The target is a probable inactive acireductone dioxygenase from Chromadorea.

Target sequence: MVQIWQMEAYPCGDPRLPHHLFPPKMINPDELAKRTGTLYWKLDVSDQIGLSKRLTLLKKERSFKREDVFTLDAETTANFQDKIEELFEESCIAEDQARMIIDGCAYYDVEDKDGNWVRILCENGDLILIPAHTNFRFTTTPKNFVKMRRFFKDTENNTD

Starting minibinder: MNPLEFVRSLSREERERLLAFLEEAERERFEARRSGESLREFQRRLAARGGIIEGFAYLNLNQIRYFRRAVRREIEELDAQ

This is the structural model for those sequences.
């Protein structure tokens, strides 16, 4: 089961730590969708035919026209610490976007309608869709490694 | 003193000046990101400007937004008294 939790209001220190409330407040994908509009699926990356069909359908239903592969790795990424700090700055995009983790893991944080932040631990085979106009932020875990496919509606509107 | 305790130590006028600074800094950081300026370049440029409240020049966007909301809330609480 995917791990999703409400974050503390001001996460002091390293963003790559879990930053649970005390005690932890875990939520499920239905509550994630209700609070933030963010959708979640677990895909079977070992079933290449099923995966391809599922992603083709997603791209058609959501009008995703471009994708890339994004990798972040402390051992190979130049200026990793500066990049991680910059990527954790919150962003908001005018279009829906989707991310699928294909190796490693990462945190995606999304802001709900009350200004609370919800953190998603995204691991291999996890697919999320963040709706347009949702504030989000991204970091790795202490493993400092993630590889993901990113899906976009418009090639010219690629700002994170 | 943590940053929220510092905000609470400010007068109303000082809180309003801090709020204006944070609102401007937030807009500038969004604009700087669109133009390709790095976070470090932004922070150095902001610090070099002078005449700002010490300790608030080296914030990232998350911190700027957090403190903007917090300062606004503290001003509103003064008005509600």
């Amino acid at each position: 089961m995917v791990q999703i939790w409400q974050m503390e209001a001001y996460p002091c220190g390293d963003p790559r730590l879990p930053h649970h409330l005390f005690p932890p407040k875990m939520i499920n994908p239905d509550e994630l969708a209700k609070r933030t509009g963010t959708l979640y699926w677990k895909l079977d990356v070992s079933d290449q035919i099923g995966l391809s069909k599922r992603l083709t359908l997603l791209k058609k239903e959501r009008s995703f026209k471009r994708e890339d592969v994004f990798t972040l790795d402390a051992e190979t990424t130049a200026n990793f610490q500066d990049k991680i700090e910059e990527l954790f700055e919150e962003s908001c995009i005018a279009e829906d976007q989707a991310r699928m983790i294909i190796d490693g893991c990462a945190y995606y944080d999304v802001e709900d309608k009350d200004g609370n932040w919800v953190r998603i631990l995204c691991e291999n085979g996890d697919l999320i869709l963040i709706p347009a106009h949702t504030n989000f932020r991204f970091t790795t875990t202490p493993k400092n490694f993630v590889k993901m496919r990113r899906f976009f509606k418009d090639t010219e509107n690629n700002t994170d | 003193m943590n940053p929220l305790e510092f905000v609470r130590s400010l007068s109303r006028e000082e809180r309003e000046r801090l709020l204006a600074f944070l609102e401007e800094a937030e807009r500038e950081r969004f604009e700087a990101r669109r133009s390709g300026e790095s976070l470090r370049e932004f922070q150095r440029r902001l610090a070099a400007r002078g005449g700002i409240i010490e300790g608030f020049a080296y914030l990232n966007l998350n911190q700027i937004r957090y403190f903007r909301r917090a300062v606004r809330r503290e001003i509103e609480e003064l008005d509600a008294q």

Every structure and binding outcome here comes from computed predictions, and none has been measured.

Do the binder changes Asn60→Thr, Asn62→Ser and Gln63→Arg help or harm binding?

Prediction: They harm it. In the starting design, Asn60 rests against target Glu89, Asn62 hydrogen-bonds to the backbone of target Phe88 and Glu90, and Gln63 hydrogen-bonds to target Tyr10. The variant has no reliable bound model. Serine may be too short to replace Asn62, but the step cannot separate the changes.

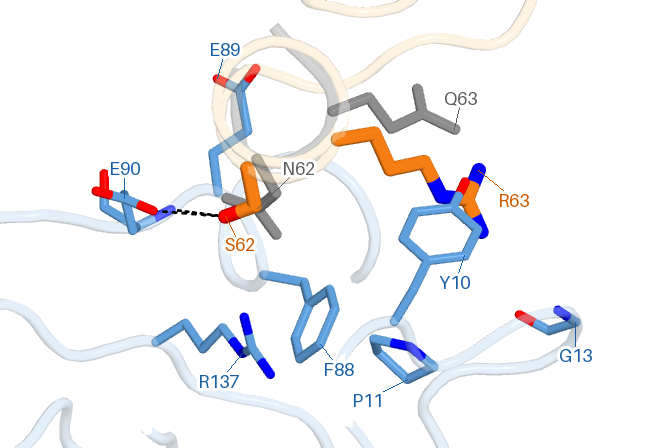
Asn62→Ser and Gln63→Arg near target Tyr10, Phe88, Glu89 and Glu90, with old side chains gray, new ones orange and target residues blue. Only one of the repeated predictions is pictured each time, with dashes for its possible hydrogen bonds; a bond that most other predictions lack is treated as absent in the text.

Is the variant with Glu37→Ile, Arg40→Leu and Arg65→Tyr a stronger binder?

Prediction: No, it is far weaker. Glu37, in a loop, has no steady contact, but Arg40 in helix 3 forms salt bridges with target Asp82 and Glu85, and Arg65 in helix 4 with target Glu90. The replacements cannot pair with these acids, which may be why no clear placement emerges.

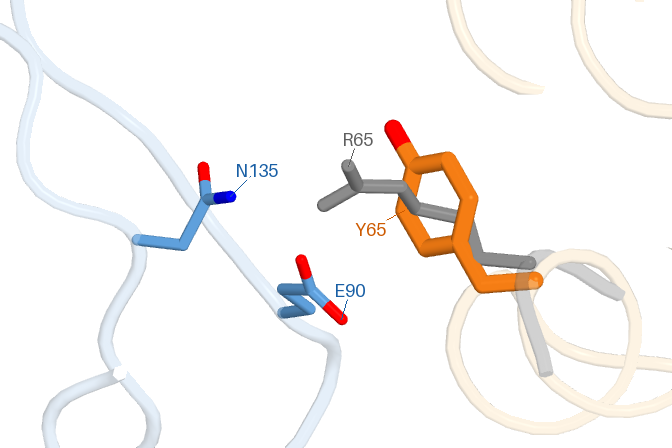
Arg65→Tyr beside target Glu90 and Asn135.

Briefly: Arg33→Glu, Leu39→Tyr, Arg69→Lys and binding?

Prediction: They impair it greatly. Arg33 in helix 2 hydrogen-bonds to target Ser91 and the Glu90 backbone, Leu39 lies against target Glu89, and Arg69 pairs with target Glu111. The variant's position is uncertain. Lysine preserves its site's charge, whereas Glu33 could be repelled by the acidic surface and Tyr39 adds bulk.

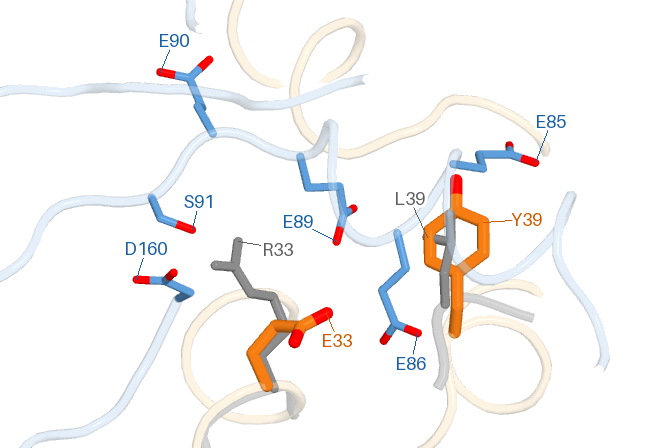
Arg33→Glu and Leu39→Tyr, overlaid on the earlier pose, near target Glu85, Glu89, Glu90 and Ser91.

Would Arg40→Phe, Leu61→Phe and Asn62→Pro help or hurt the interaction with the target?

Prediction: They hurt it badly, leaving no dependable model of the complex. Phenylalanine cannot make Arg40's salt bridges, and proline lacks Asn62's side-chain amide. A ring also replaces Leu61, which touches target Glu89 and Glu90 and hydrogen-bonds to Glu89 through its own backbone. Any of these could contribute.

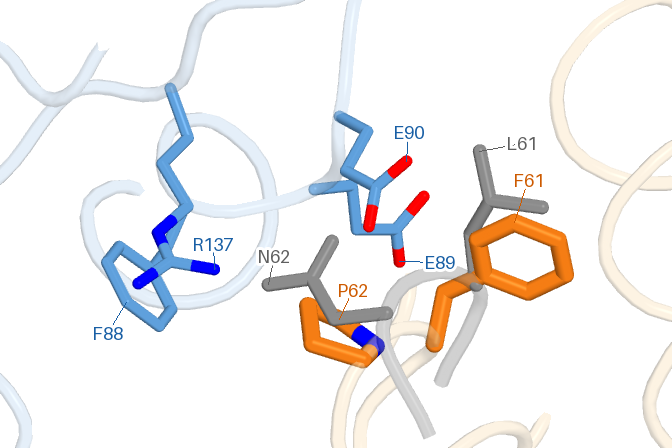
Asn62→Pro and Leu61→Phe near target Phe88, Glu89 and Glu90.

Verdict on Leu39→Phe, Gln63→Leu and Phe67→Glu?

Prediction: Strongly detrimental. Gln63 and Phe67, in helix 4, both sit against target Tyr10. Leucine cannot keep the glutamine's hydrogen bond, glutamate removes an aromatic partner, and Phe39 enlarges the side chain beside target Glu89. With no trustworthy pose, their shares of the loss are unknown.

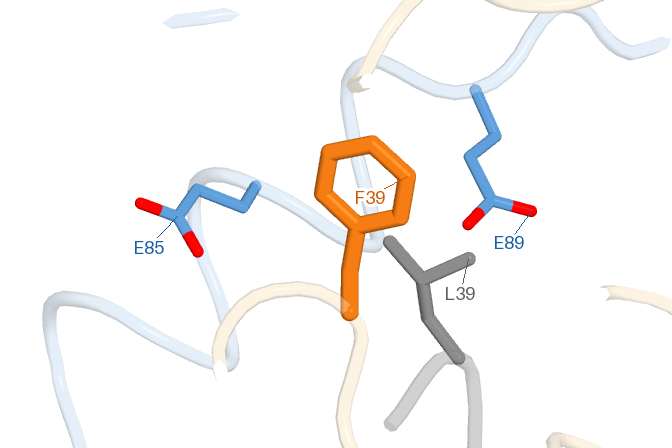
Leu39→Phe beside target Glu85 and Glu89.

Do Leu61→Arg, Arg65→Tyr and Phe67→Leu help or harm binding?

Prediction: They harm it severely, and the binder finds no convincing placement. Arginine might seem suited to the target glutamates beside Leu61, but it sacrifices compact nonpolar packing. Meanwhile Tyr65 gives up the salt bridge to target Glu90, and Leu67 removes a ring from beside target Tyr10.

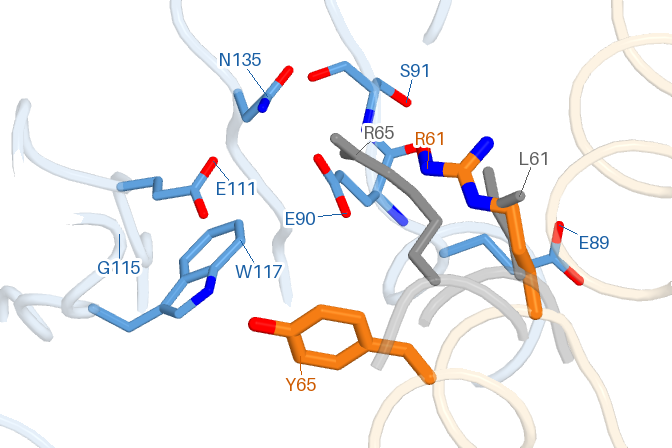
Leu61→Arg and Arg65→Tyr near target Glu89, Glu90 and Glu111.

Is the variant with Leu61→Ile, Gln63→Asp and Tyr66→Phe a stronger binder?

Prediction: Yes, stronger, and it becomes the current lead. Ile61 keeps its backbone hydrogen bond and packing with target Glu89, though it no longer touches Glu90. Asp63 preserves the hydrogen bond and packing with target Tyr10. Phe66, without the hydroxyl, lies against target Ala9 as well as Tyr10. Keeping the polar links while extending nonpolar contact may explain the gain, but no single change can be credited.

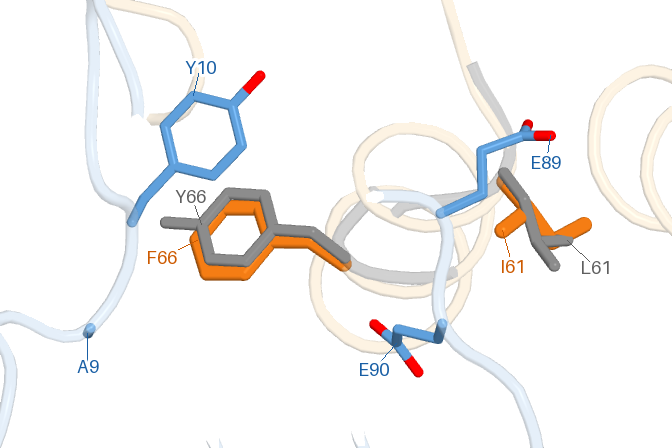
Leu61→Ile and Tyr66→Phe near target Ala9, Tyr10, Glu89 and Glu90.

Briefly: Phe30→Leu and binding?

Prediction: It improves it, and this variant is now the current lead. Phe30 in helix 2 has no steady contact, whereas Leu30 settles against target Asp160, the last residue of the chain shown. The smaller side chain may fit there more easily. The gain comes even though Arg65 stops packing against target Glu90 and Arg69 loses its salt bridge to target Glu111.

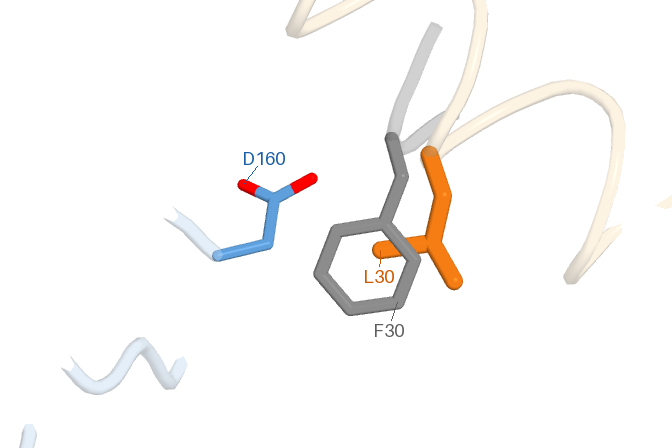
Phe30→Leu beside target Asp160.

Would Leu39→Tyr on its own help or hurt the interaction?

Prediction: It hurts it greatly. Tyr39 touches target Glu85, Glu86 and Glu89, just as Leu39 does in the current lead. Elsewhere, however, Asn60's packing and Ile61's backbone hydrogen bond with target Glu89 disappear, as does Pro3's contact with target Cys12. Arg40 gains packing on target Asp82 and Arg69 pairs with target Glu90, without making up the loss. The larger ring probably nudges the binder out of position.

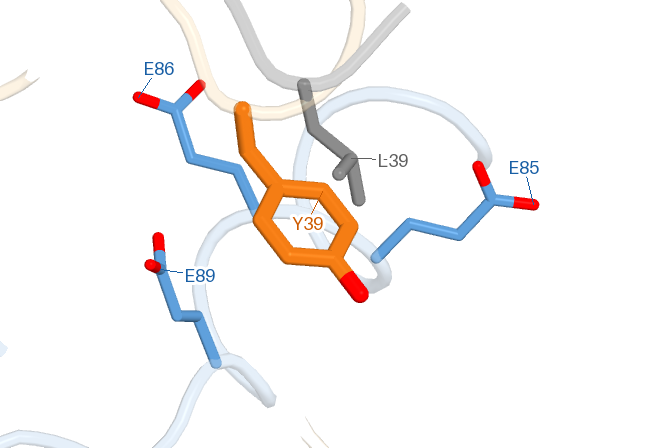
Leu39→Tyr among target Glu85, Glu86 and Glu89.

Verdict on Leu39→Ser, Ile61→Arg and Phe66→Tyr?

Prediction: Detrimental. Ser39 trades leucine's packing across the target glutamates for a backbone hydrogen bond to Glu86. Arg61 still touches target Glu89 but loses the backbone hydrogen bond, while Tyr66 keeps its contacts with target Ala9 and Tyr10. Pro3 leaves target Tyr10 and Cys12, and Asn60 leaves Glu89. Arg65 and Arg69 gain salt bridges to target Glu111, which apparently cannot replace that close fit.

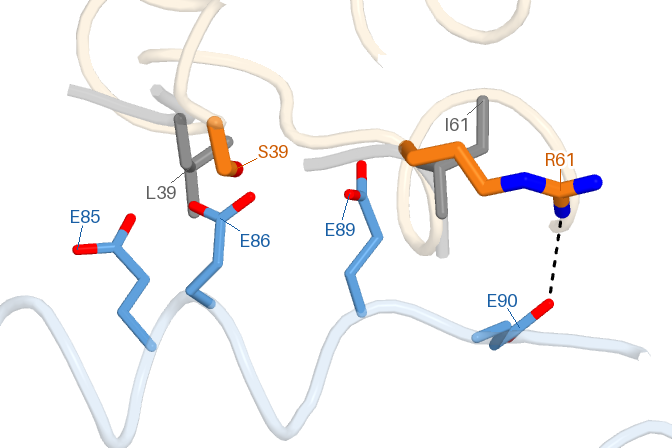
Leu39→Ser and Ile61→Arg near target Glu85, Glu86, Glu89 and Glu90.

Does Asn62→Leu help or harm binding?

Prediction: It harms it severely. Asn62, near the start of helix 4, hydrogen-bonds to the backbone of target Phe88 and Glu90 and nestles against Glu89 and Glu90. Leucine is similar in size but cannot make those bonds, and no reliable pose remains. As the only change, it is good evidence that the amide anchors the modelled interface.

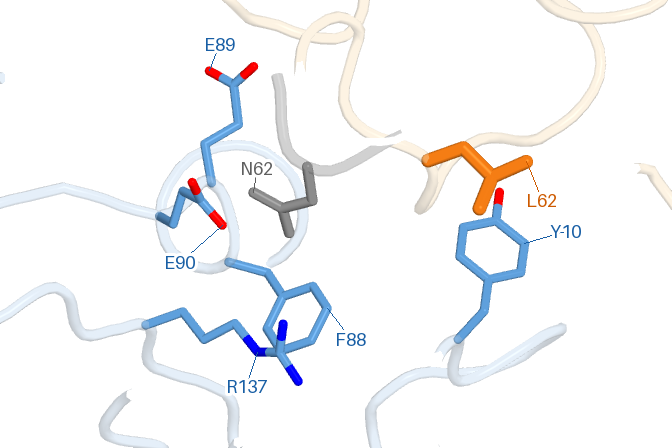
Asn62→Leu, overlaid on the earlier pose, near target Phe88, Glu89 and Glu90.

Is the variant with Ser38→His, Leu39→Lys and Asn60→Lys a stronger binder?

Prediction: No, it is much weaker, with no clear bound arrangement. Ser38, in a loop, only grazes target Glu86, while Leu39 and Asn60 both lie against target Glu89. Lysines complement the local charge, so the result suggests that shape matters here too.

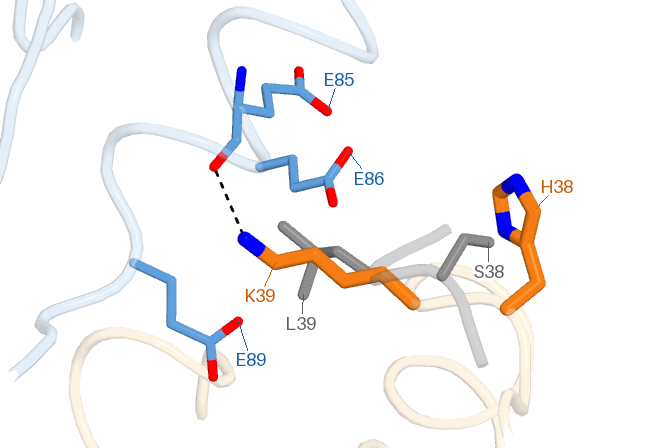
Leu39→Lys and Ser38→His near target Glu85, Glu86 and Glu89.

Briefly: Leu30→Glu, Leu39→Thr, Asp63→Pro and binding?

Prediction: They impair it greatly. Glu30 brings a like charge toward target Asp160, threonine offers less surface than Leu39 to the target glutamates, and proline cannot reproduce Asp63's hydrogen bond to target Tyr10. Each is a plausible cause, but the complex is too uncertain to choose among them.

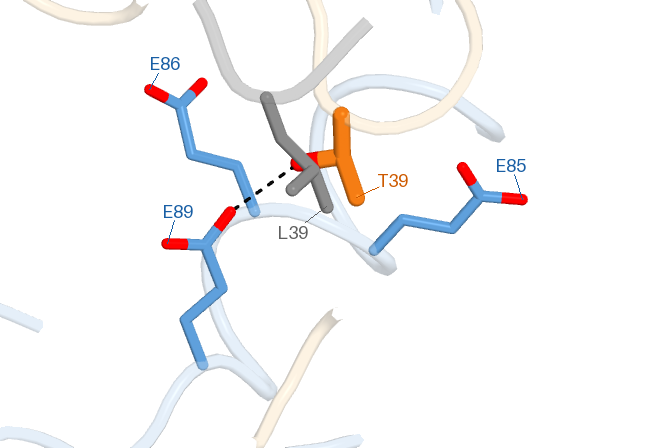
Leu39→Thr beside target Glu85, Glu86 and Glu89.

Would Glu37→Gln help or hurt the interaction?

Prediction: Neither, really, so the current lead stays. Both side chains merely brush target Glu86. Removing a negative charge near an acidic patch might be expected to help, but this loop position seems too peripheral for it to matter.

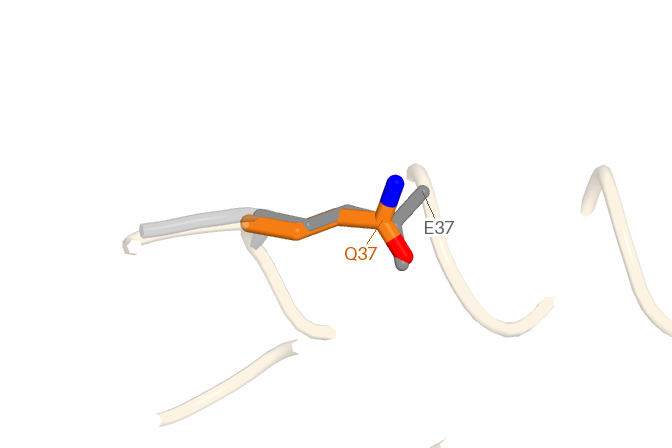
Glu37→Gln, with no target residue close enough to be drawn.

Verdict on Asn62→Arg, Asp63→Pro and Phe66→Tyr?

Prediction: Strongly detrimental, and the binder cannot be placed reliably. Arginine can donate hydrogen bonds but is probably too long to mimic Asn62 at the target backbone. Pro63 removes the side chain that bonds to target Tyr10. Tyr66 has reached target Ala9 and Tyr10 in an earlier variant, making it the least likely cause.

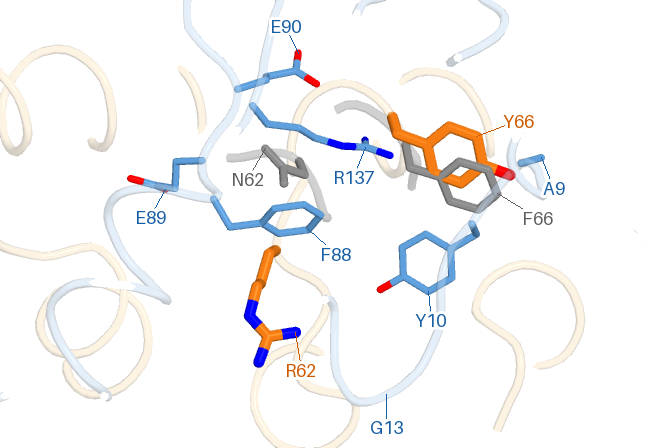
Asn62→Arg and Phe66→Tyr, overlaid on the earlier pose, near target Ala9, Tyr10, Phe88 and Glu90.

Do Pro3→Tyr, Ile61→Lys and Phe67→Val help or harm binding?

Prediction: They harm it greatly, and no credible pose results. Pro3 in helix 1 fits against target Tyr10 and Cys12, where tyrosine may be too bulky. Lys61 replaces a branched nonpolar side chain against target Glu89 with a long charged one. Phe67 has only a glancing contact with target Tyr10, so it may matter less, though none is tested alone.

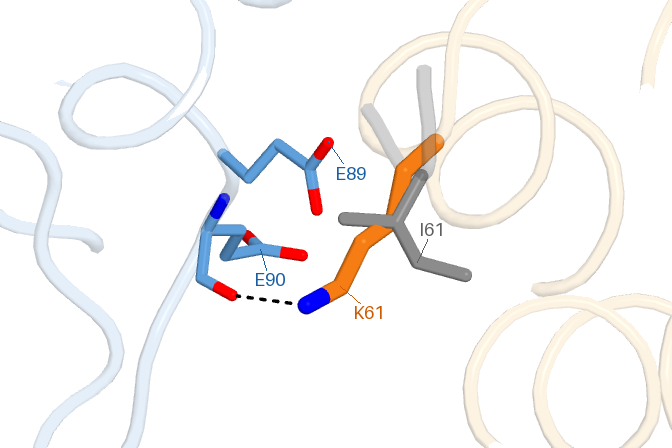
Ile61→Lys beside target Glu89 and Glu90.

Which design comes out best overall?

Prediction: The one carrying Phe30→Leu, Leu61→Ile, Gln63→Asp and Tyr66→Phe. It is expected to bind far better than the starting design, and its interface is modelled with confidence.

Final sequence: MNPLEFVRSLSREERERLLAFLEEAERERLEARRSGESLREFQRRLAARGGIIEGFAYLNINDIRFFRRAVRREIEELDAQ

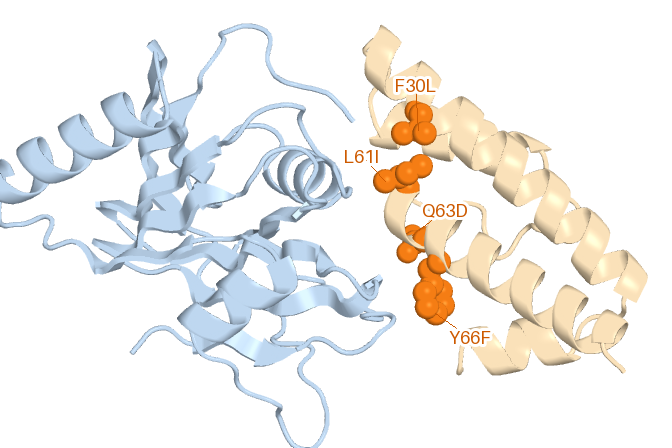
The whole final complex, with the target pale blue, the binder pale orange and side chains that differ from the start as orange spheres.

What does this target want from a binder?

The predictions favor arginines facing the acidic surface around target Glu89. Binder Arg29 pairs with target Glu86 and Glu89, Arg33 with Glu89 and Asp160, Arg40 with Asp82 and Glu85, and Arg65 with Glu90. Among these charges, they favor medium-sized aliphatic side chains: Leu39 across the target glutamates, Ile61 against Glu89 and Leu30 against Asp160. Binder Asn62 supplies a short amide for the backbone of target Phe88 and Glu90, with Asn60 packing nearby. Around target Tyr10, they favor a hydrogen-bonding side chain at binder position 63, an aromatic ring at 66 and the compact Pro3.

The clearest things to avoid are tyrosine at binder position 39 and leucine at 62, each predicted to be very damaging alone. Evidence from combined changes also argues against other replacements at those positions, removing the arginines, proline at 63, and lysine or arginine at 61. In these models, positive charge near the acidic patch is no substitute for close packing and well-placed hydrogen bonds.